Scientist: The target is bacterial thioredoxin: MPASDTPLDVNATDFDDIIQQASVPVLVDFWASWCGPCQAAAPEVAKLAKSNAGKALVLKVNTEQQQALAARYGVRSIPFFAVFKNGQIHWQQAGLMSAAQLNQALHS

The starting nanobody, numbered sequentially along its chain, is: QLQLVESGGGLVQAGGSLRLSCTASGSTYNAGWFRQGPGKEREFVAYIYWDGSSTYYADSVKGRFTISRDNAKNTLYLQMNSLKSEDTAVYYCAAATPSNPLAAVWGKGTRVTVSS

Computed backbone of the complex, before any changes:
């Protein structure tokens, strides 16, 4: 996958391809536009993507558009964050988080 | 399907207060208030977790507006104090349900006009 310094908005097909093929950790932000704390999380997620360009991928999944994908991972409250390594969930947490907290999770 | 009905809107003088209500036809999960002013896009106002444990506000309303809920009555509230002309908008409630916790159902809105 090409390096990116911004979060990538993905559908379920691209999500599956990226998770399966990535050689770096992947942070996923499950969000929705009607979710106020998700709006507060957006700049933190952007900081994370910028500081990890080439070292990790940051994906955004719109849960209103990707309901089945969110359900697959048991997402019931947003924002919800998950870190994937080698195609498998390594870490997950619901709730608003800072870029520093997400970075710690990404590299744990 | 879940229906949401807002009420409590009206004409109020700047500096005044209003309390909006949003009555749901059944149980709700995480929920919020939004507004759309004349010629503007709909914007986030306030958000509340299903159990009332956490609330979030747009910067433009922090300290003036309070979101709350009474789950026994399936009702969401927005207390609006120190109203400004910029608060003039149609106010909408939005809520998810326990069975579909990530997708919002929207009310039809209630109009608030703040006169100077």
């Amino acid at each position: 996958m090409p390096a990116s310094d911004t979060p990538l908005d993905v559908n379920a097909t691209d999500f599956d391809d990226i998770i399966q093929q990535a050689s770096v950790p992947v942070l996923v932000d499950f969000w929705a536009s009607w979710c106020g704390p998700c709006q507060a999380a957006a700049p933190e997620v952007a900081k994370l993507a910028k500081s990890n360009a080439g070292k990790a991928l940051v994906l955004k999944v719109n849960t209103e558009q990707q309901q089945a994908l969110a359900a697959r991972y048991g997402v019931r409250s947003i924002p919800f964050f998950a870190v994937f390594k080698n195609g498998q969930i390594h870490w997950q947490q619901a709730g608003l988080m800072s870029a520093a907290q997400l970075n710690q999770a990404l590299h744990s | 399907q879940l229906q949401l009905v807002e009420s409590g809107g009206g004409l109020v003088q700047a500096g005044g207060s209003l309390r909006l209500s949003c009555t749901a036809s059944g149980s709700t999960y995480n929920a919020g208030w939004f507004r759309q002013g004349p010629g503007k896009e709909r914007e986030f106002v306030a958000y509340i977790y299903w159990d009332g444990s956490s609330t979030y506000y747009a910067d433009s309303v922090k300290g003036r507006f309070t979101i709350s809920r009474d789950n026994a009555k399936n009702t969401l509230y927005l207390q609006m104090n120190s109203l400004k002309s910029e608060d003039t908008a149609v106010y909408y409630c939005a809520a998810a349900t326990p069975s579909n916790p990530l997708a919002a159902v929207w009310g039809k809105g209630t109009r608030v006009t703040v006169s100077s």

Colleague: Every structure and effect we discuss is predicted, and none is measured.

Scientist: Binder A104 rests against target W34. Does A to L at position 104 make a better or a worse binder?

Colleague: Neither; it is predicted to stay comparable. Leucine also meets W34, while small contacts elsewhere come and go. The extra bulk seems to offer nothing, so alanine stays.

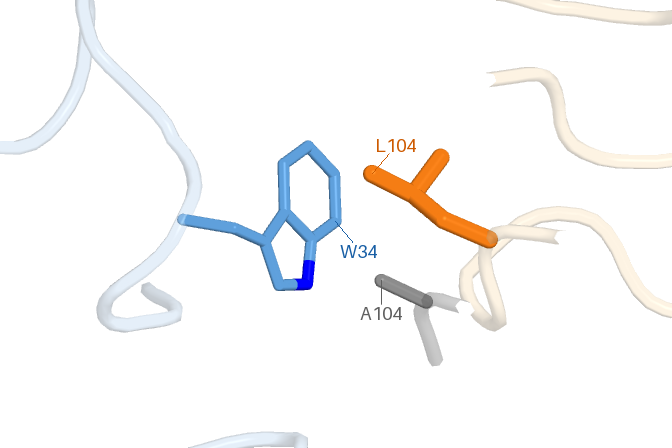
A to L at position 104 beside target W34, with the old side chain gray, the new one orange and the target blue. Each close-up shows one of several predicted models, with close polar atoms joined by dashes; the text goes by what most predictions agree on, which may be fewer bonds.

Scientist: Binder Y47 lies against target W34, C35 and P37. Does Y to I at position 47 weaken binding?

Colleague: Yes, in the prediction it does, so tyrosine stays. Isoleucine reaches only P37, which suggests that spanning this patch takes a broad ring.

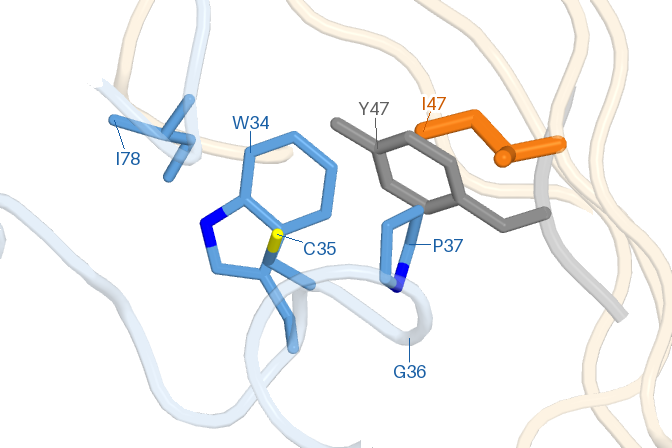
Y to I at position 47, with target W34, C35 and P37.

Scientist: Binder N30 hydrogen-bonds to target S77. Does binding survive N to D at position 30 intact?

Colleague: Yes, and predicted binding improves, making this the running best. Aspartate keeps that bond, binder Y29 now meets target R76, and binder Y49 touches target S77 and bonds to the I78 backbone. A carboxylate may accept the hydrogen bond better and suit the positive R76 nearby.

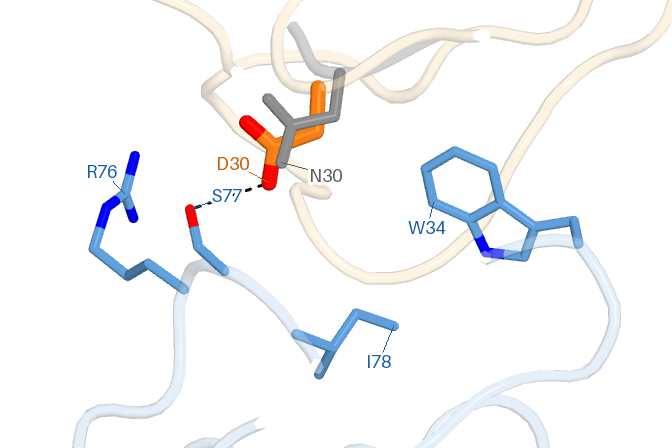
N to D at position 30, with target R76, S77 and I78.

Scientist: Binder A31 only grazes target W34. With A to M at position 31, does the variant retain less affinity than the running best?

Colleague: Yes, it is predicted to retain less, so alanine stays. Methionine also just grazes W34, and the contacts don't explain the loss.

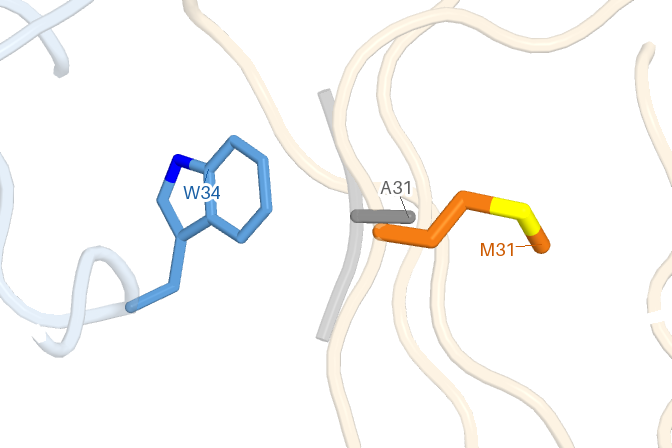
A to M at position 31, with target W34.

Scientist: Binder P101 sits against target R76. With P to I at position 101, does the variant bind more tightly than the running best?

Colleague: No, far less tightly in the model, and it is dropped. Isoleucine still touches R76, but binder Y29 and L102 lose contact with that arginine, and binder P98 loses its backbone hydrogen bond to it. Proline's rigidity probably holds the loop in shape.

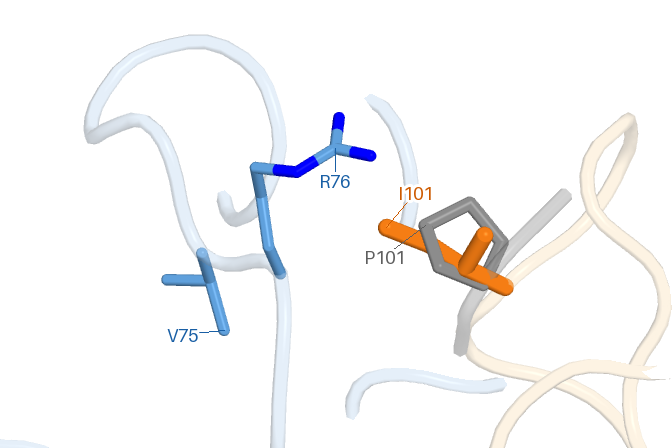
P to I at position 101, with target V75 and R76.

Scientist: Take that same proline against target R76. Does P to Y at position 101 give a better or a worse binder?

Colleague: A far worse one, as predicted. Tyrosine reaches target A71 and V75 and bonds to the V75 backbone, yet binder P98 and L102 again let go of target R76. New contacts apparently cannot make up for the shape proline sets, so it stays.

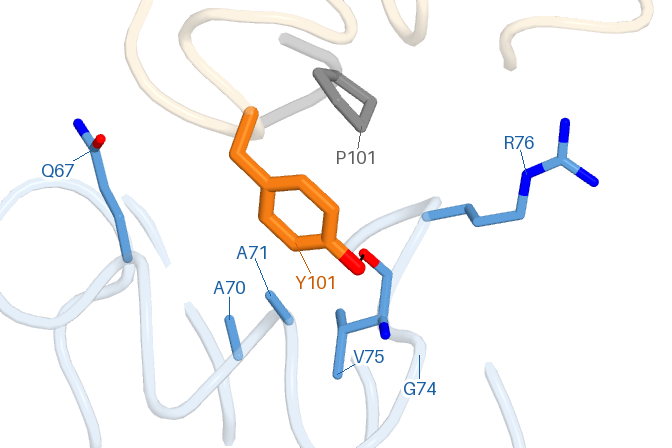
P to Y at position 101, with target A71, V75 and R76.

Scientist: Binder L102 touches target T63, V75, R76 and I78 and makes a backbone hydrogen bond to target W34, which binder A104 also touches. Do L to F at position 102 and A to P at position 104 together weaken binding?

Colleague: No, predicted binding looks unaffected, and neither is kept. Phenylalanine trades R76, I78 and the W34 bond for target Q67, A70 and A71. Proline meets W34, but binder W106 no longer does. Gains and losses may cancel.

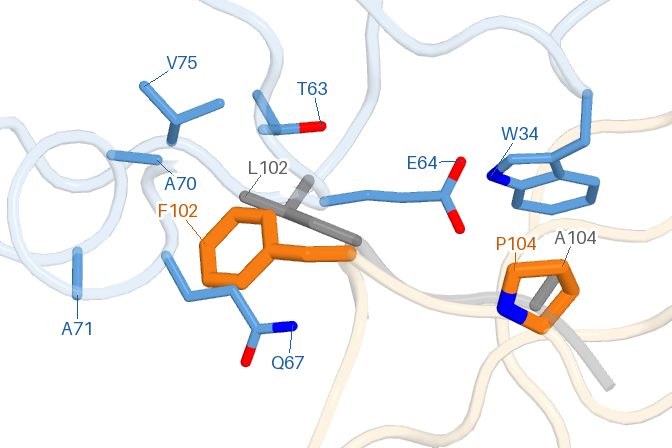
L to F at position 102 and A to P at position 104, with target W34, T63, Q67, A70 and V75.

Scientist: Binder Y29 leans on target R76. Does binding survive Y to N at position 29 intact?

Colleague: No, it is predicted to weaken, so tyrosine stays. Asparagine bonds to the R76 backbone instead, and binder Y49 loses its packing against target S77. A ring lying along the arginine seems worth more than that hydrogen bond.

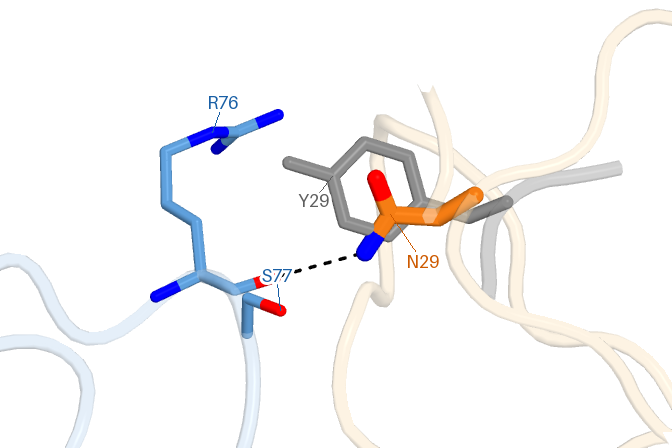
Y to N at position 29, with target R76 and S77.

Scientist: Binder W50 brushes target S77, and binder P98 bonds through its backbone to target R76. With W to Q at position 50 and P to Y at position 98, does the variant retain less affinity?

Colleague: No, computed affinity is about the same, and the running best stands. Glutamine makes no lasting target contact, while tyrosine keeps the backbone bond. Neither original side chain appears essential.

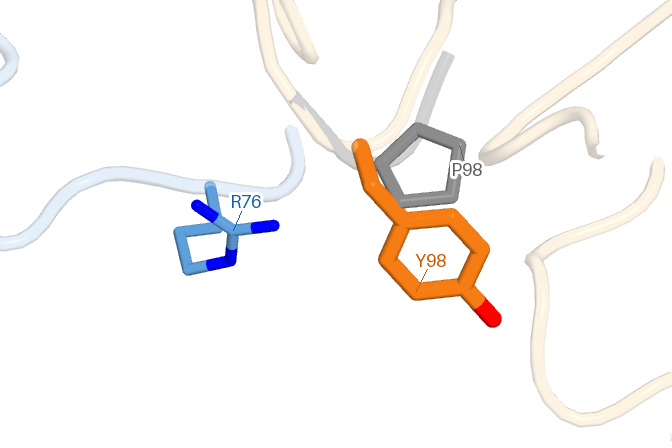
P to Y at position 98, with target R76.

Scientist: Binder A103 lightly touches target W34 and Q67, and binder A104 rests on W34. With A to I at position 103 and A to P at position 104, does the variant bind more tightly?

Colleague: Yes, more tightly in the prediction, and both enter the running best. Isoleucine packs against target E64 and Q67, while proline stays on W34. The larger side chain may fill spare room as proline stiffens the loop, but this variant cannot separate their effects.

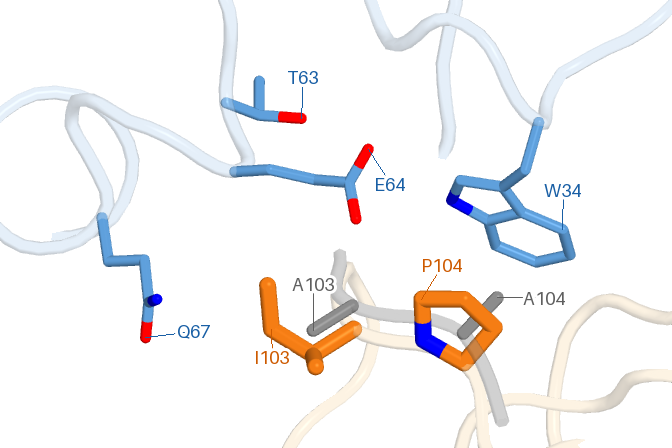
A to I at position 103 and A to P at position 104, with target W34, E64 and Q67.

Scientist: Binder L102 now touches target T63 and V75 through I78, with its backbone bond to W34. Does L to F at position 102 alone make a better or a worse binder?

Colleague: Neither; modelled binding stays comparable, and leucine remains. Phenylalanine keeps T63 and V75 and gives up the rest for Q67 and A70 on a target helix, apparently an even exchange.

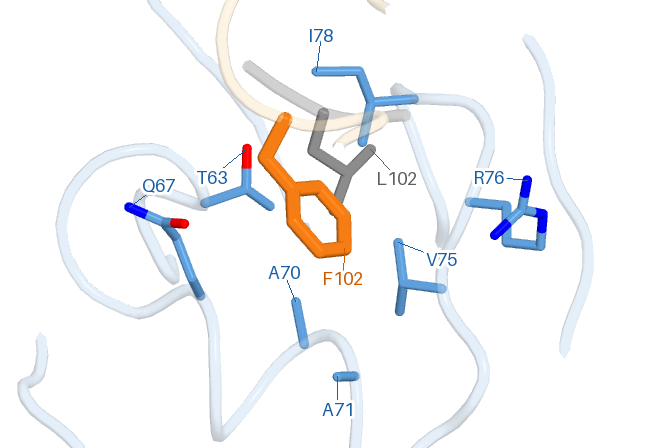
L to F at position 102, with target T63, Q67, A70 and V75.

Scientist: Binder P98 has that backbone bond to target R76. Does P to I at position 98 weaken binding?

Colleague: No, it looks unaffected in the model, and proline stays. Isoleucine makes the same bond, as tyrosine does, probably because a main-chain contact depends little on the side chain.

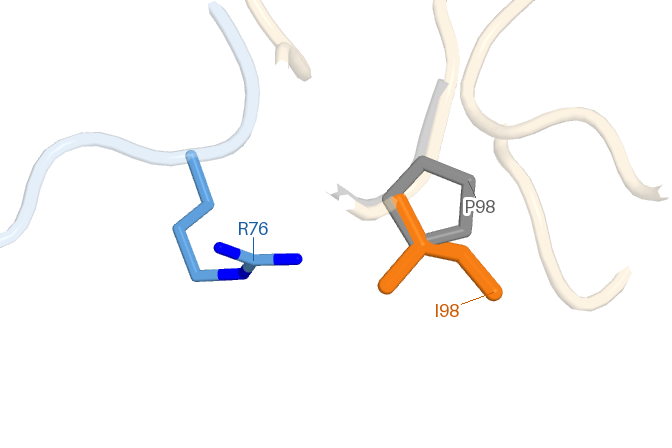
P to I at position 98, with target R76.

Scientist: Binder P104 lies on target W34. Does binding survive P to E at position 104 intact?

Colleague: Yes, it is predicted to, though the substitution isn't kept. Glutamate touches W34 and hydrogen-bonds to it, but sits near the similarly negative target E64. Binder L102 also loses its W34 bond and its contact with target I78. These costs may offset the new bond.

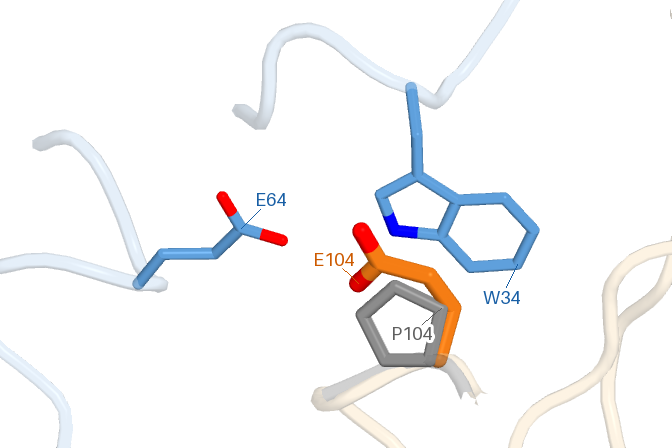
P to E at position 104, with target W34 and E64.

Scientist: Binder D30 hydrogen-bonds to target S77. With D to S at position 30, does the variant retain less affinity than the running best?

Colleague: Yes, its predicted affinity is lower, so aspartate stays. Serine only skims target W34, the S77 bond is gone, and binder Y29 comes off target R76. Serine is probably too short, and it lacks the charge.

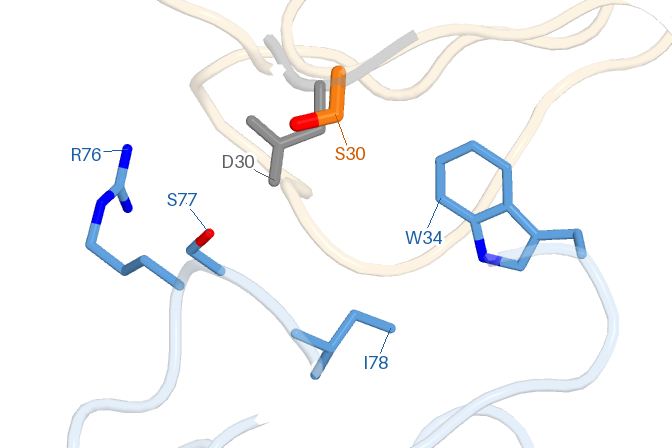
D to S at position 30, with target W34, R76 and S77.

Scientist: Binder Y47 still covers target W34, C35 and P37. With Y to W at position 47, does the variant bind more tightly?

Colleague: Yes, it is computed to, and it becomes the running best. Tryptophan covers the same residues, and binder A94 gains contact with W34, although binder L102 loses its backbone bond there. Given the isoleucine result, a wider aromatic face likely fits this nonpolar patch better.

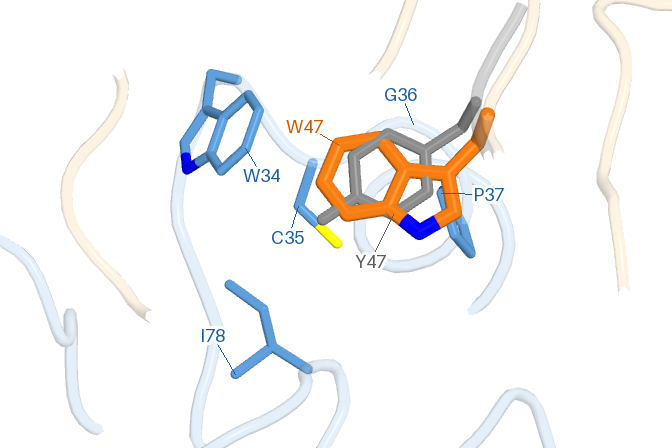
Y to W at position 47, with target W34, C35 and P37.

Scientist: Binder L102 is left against target T63, V75, R76 and I78. Does L to Y at position 102 make a better or a worse binder?

Colleague: Neither; the prediction is comparable, so leucine stays. Tyrosine keeps T63 and V75, reaches target Q67, A70 and A71, and bonds to the A71 and V75 backbones. However, binder P98 and P101 lose their hold on R76, which may cancel the gain.

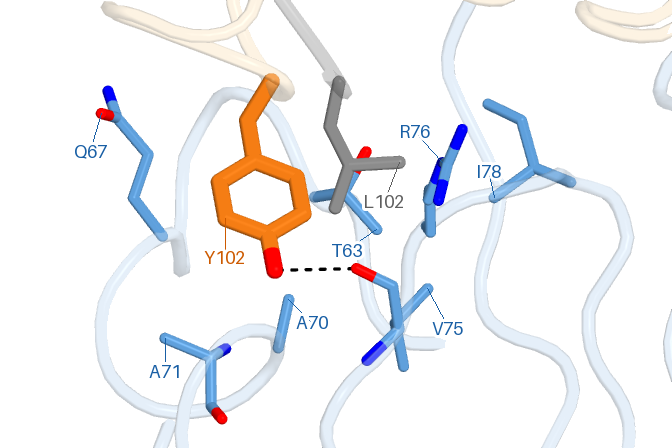
L to Y at position 102, with target Q67, A70, A71, V75 and R76.

Scientist: Which design is best overall?

Colleague: The one combining N to D at position 30, Y to W at position 47, A to I at position 103 and A to P at position 104. It is predicted to bind far better than the start, with a confidently modelled interface.

Its sequence is: QLQLVESGGGLVQAGGSLRLSCTASGSTYDAGWFRQGPGKEREFVAWIYWDGSSTYYADSVKGRFTISRDNAKNTLYLQMNSLKSEDTAVYYCAAATPSNPLIPVWGKGTRVTVSS

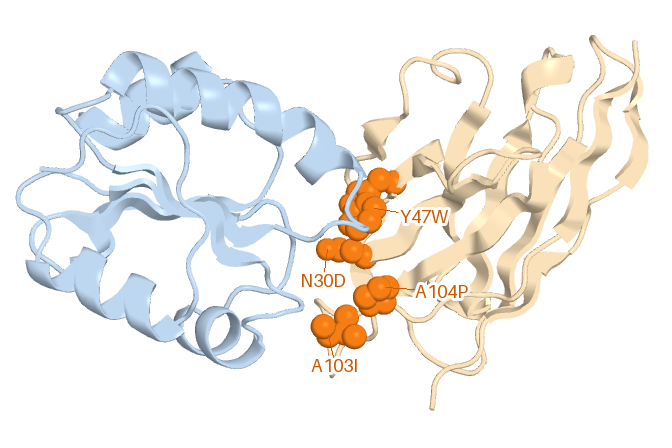
The final complex, with the target pale blue, the binder pale orange and the side chains that differ from the start as orange spheres.

Scientist: What does this target want from a binder?

Colleague: The predictions favor nonpolar cover over target W34, C35 and P37, especially a broad aromatic at binder position 47, with binder F34, P104 and W106 also surrounding the target's tryptophan. Along target R76 to I78, they favor a binder with an aromatic at 29, aspartate at 30 and, above all, proline at 101. They also favor isoleucine at 103, against target E64 and Q67, paired with proline at 104.

Binder positions 98 and 104 tolerate varied side chains, and 102 accepts leucine or an aromatic. The predictions argue against replacing P101, shrinking the side chains at 29, 30 or 47, or putting methionine at 31. They show no benefit from extra hydrogen bonds that come at the cost of the packing around target R76.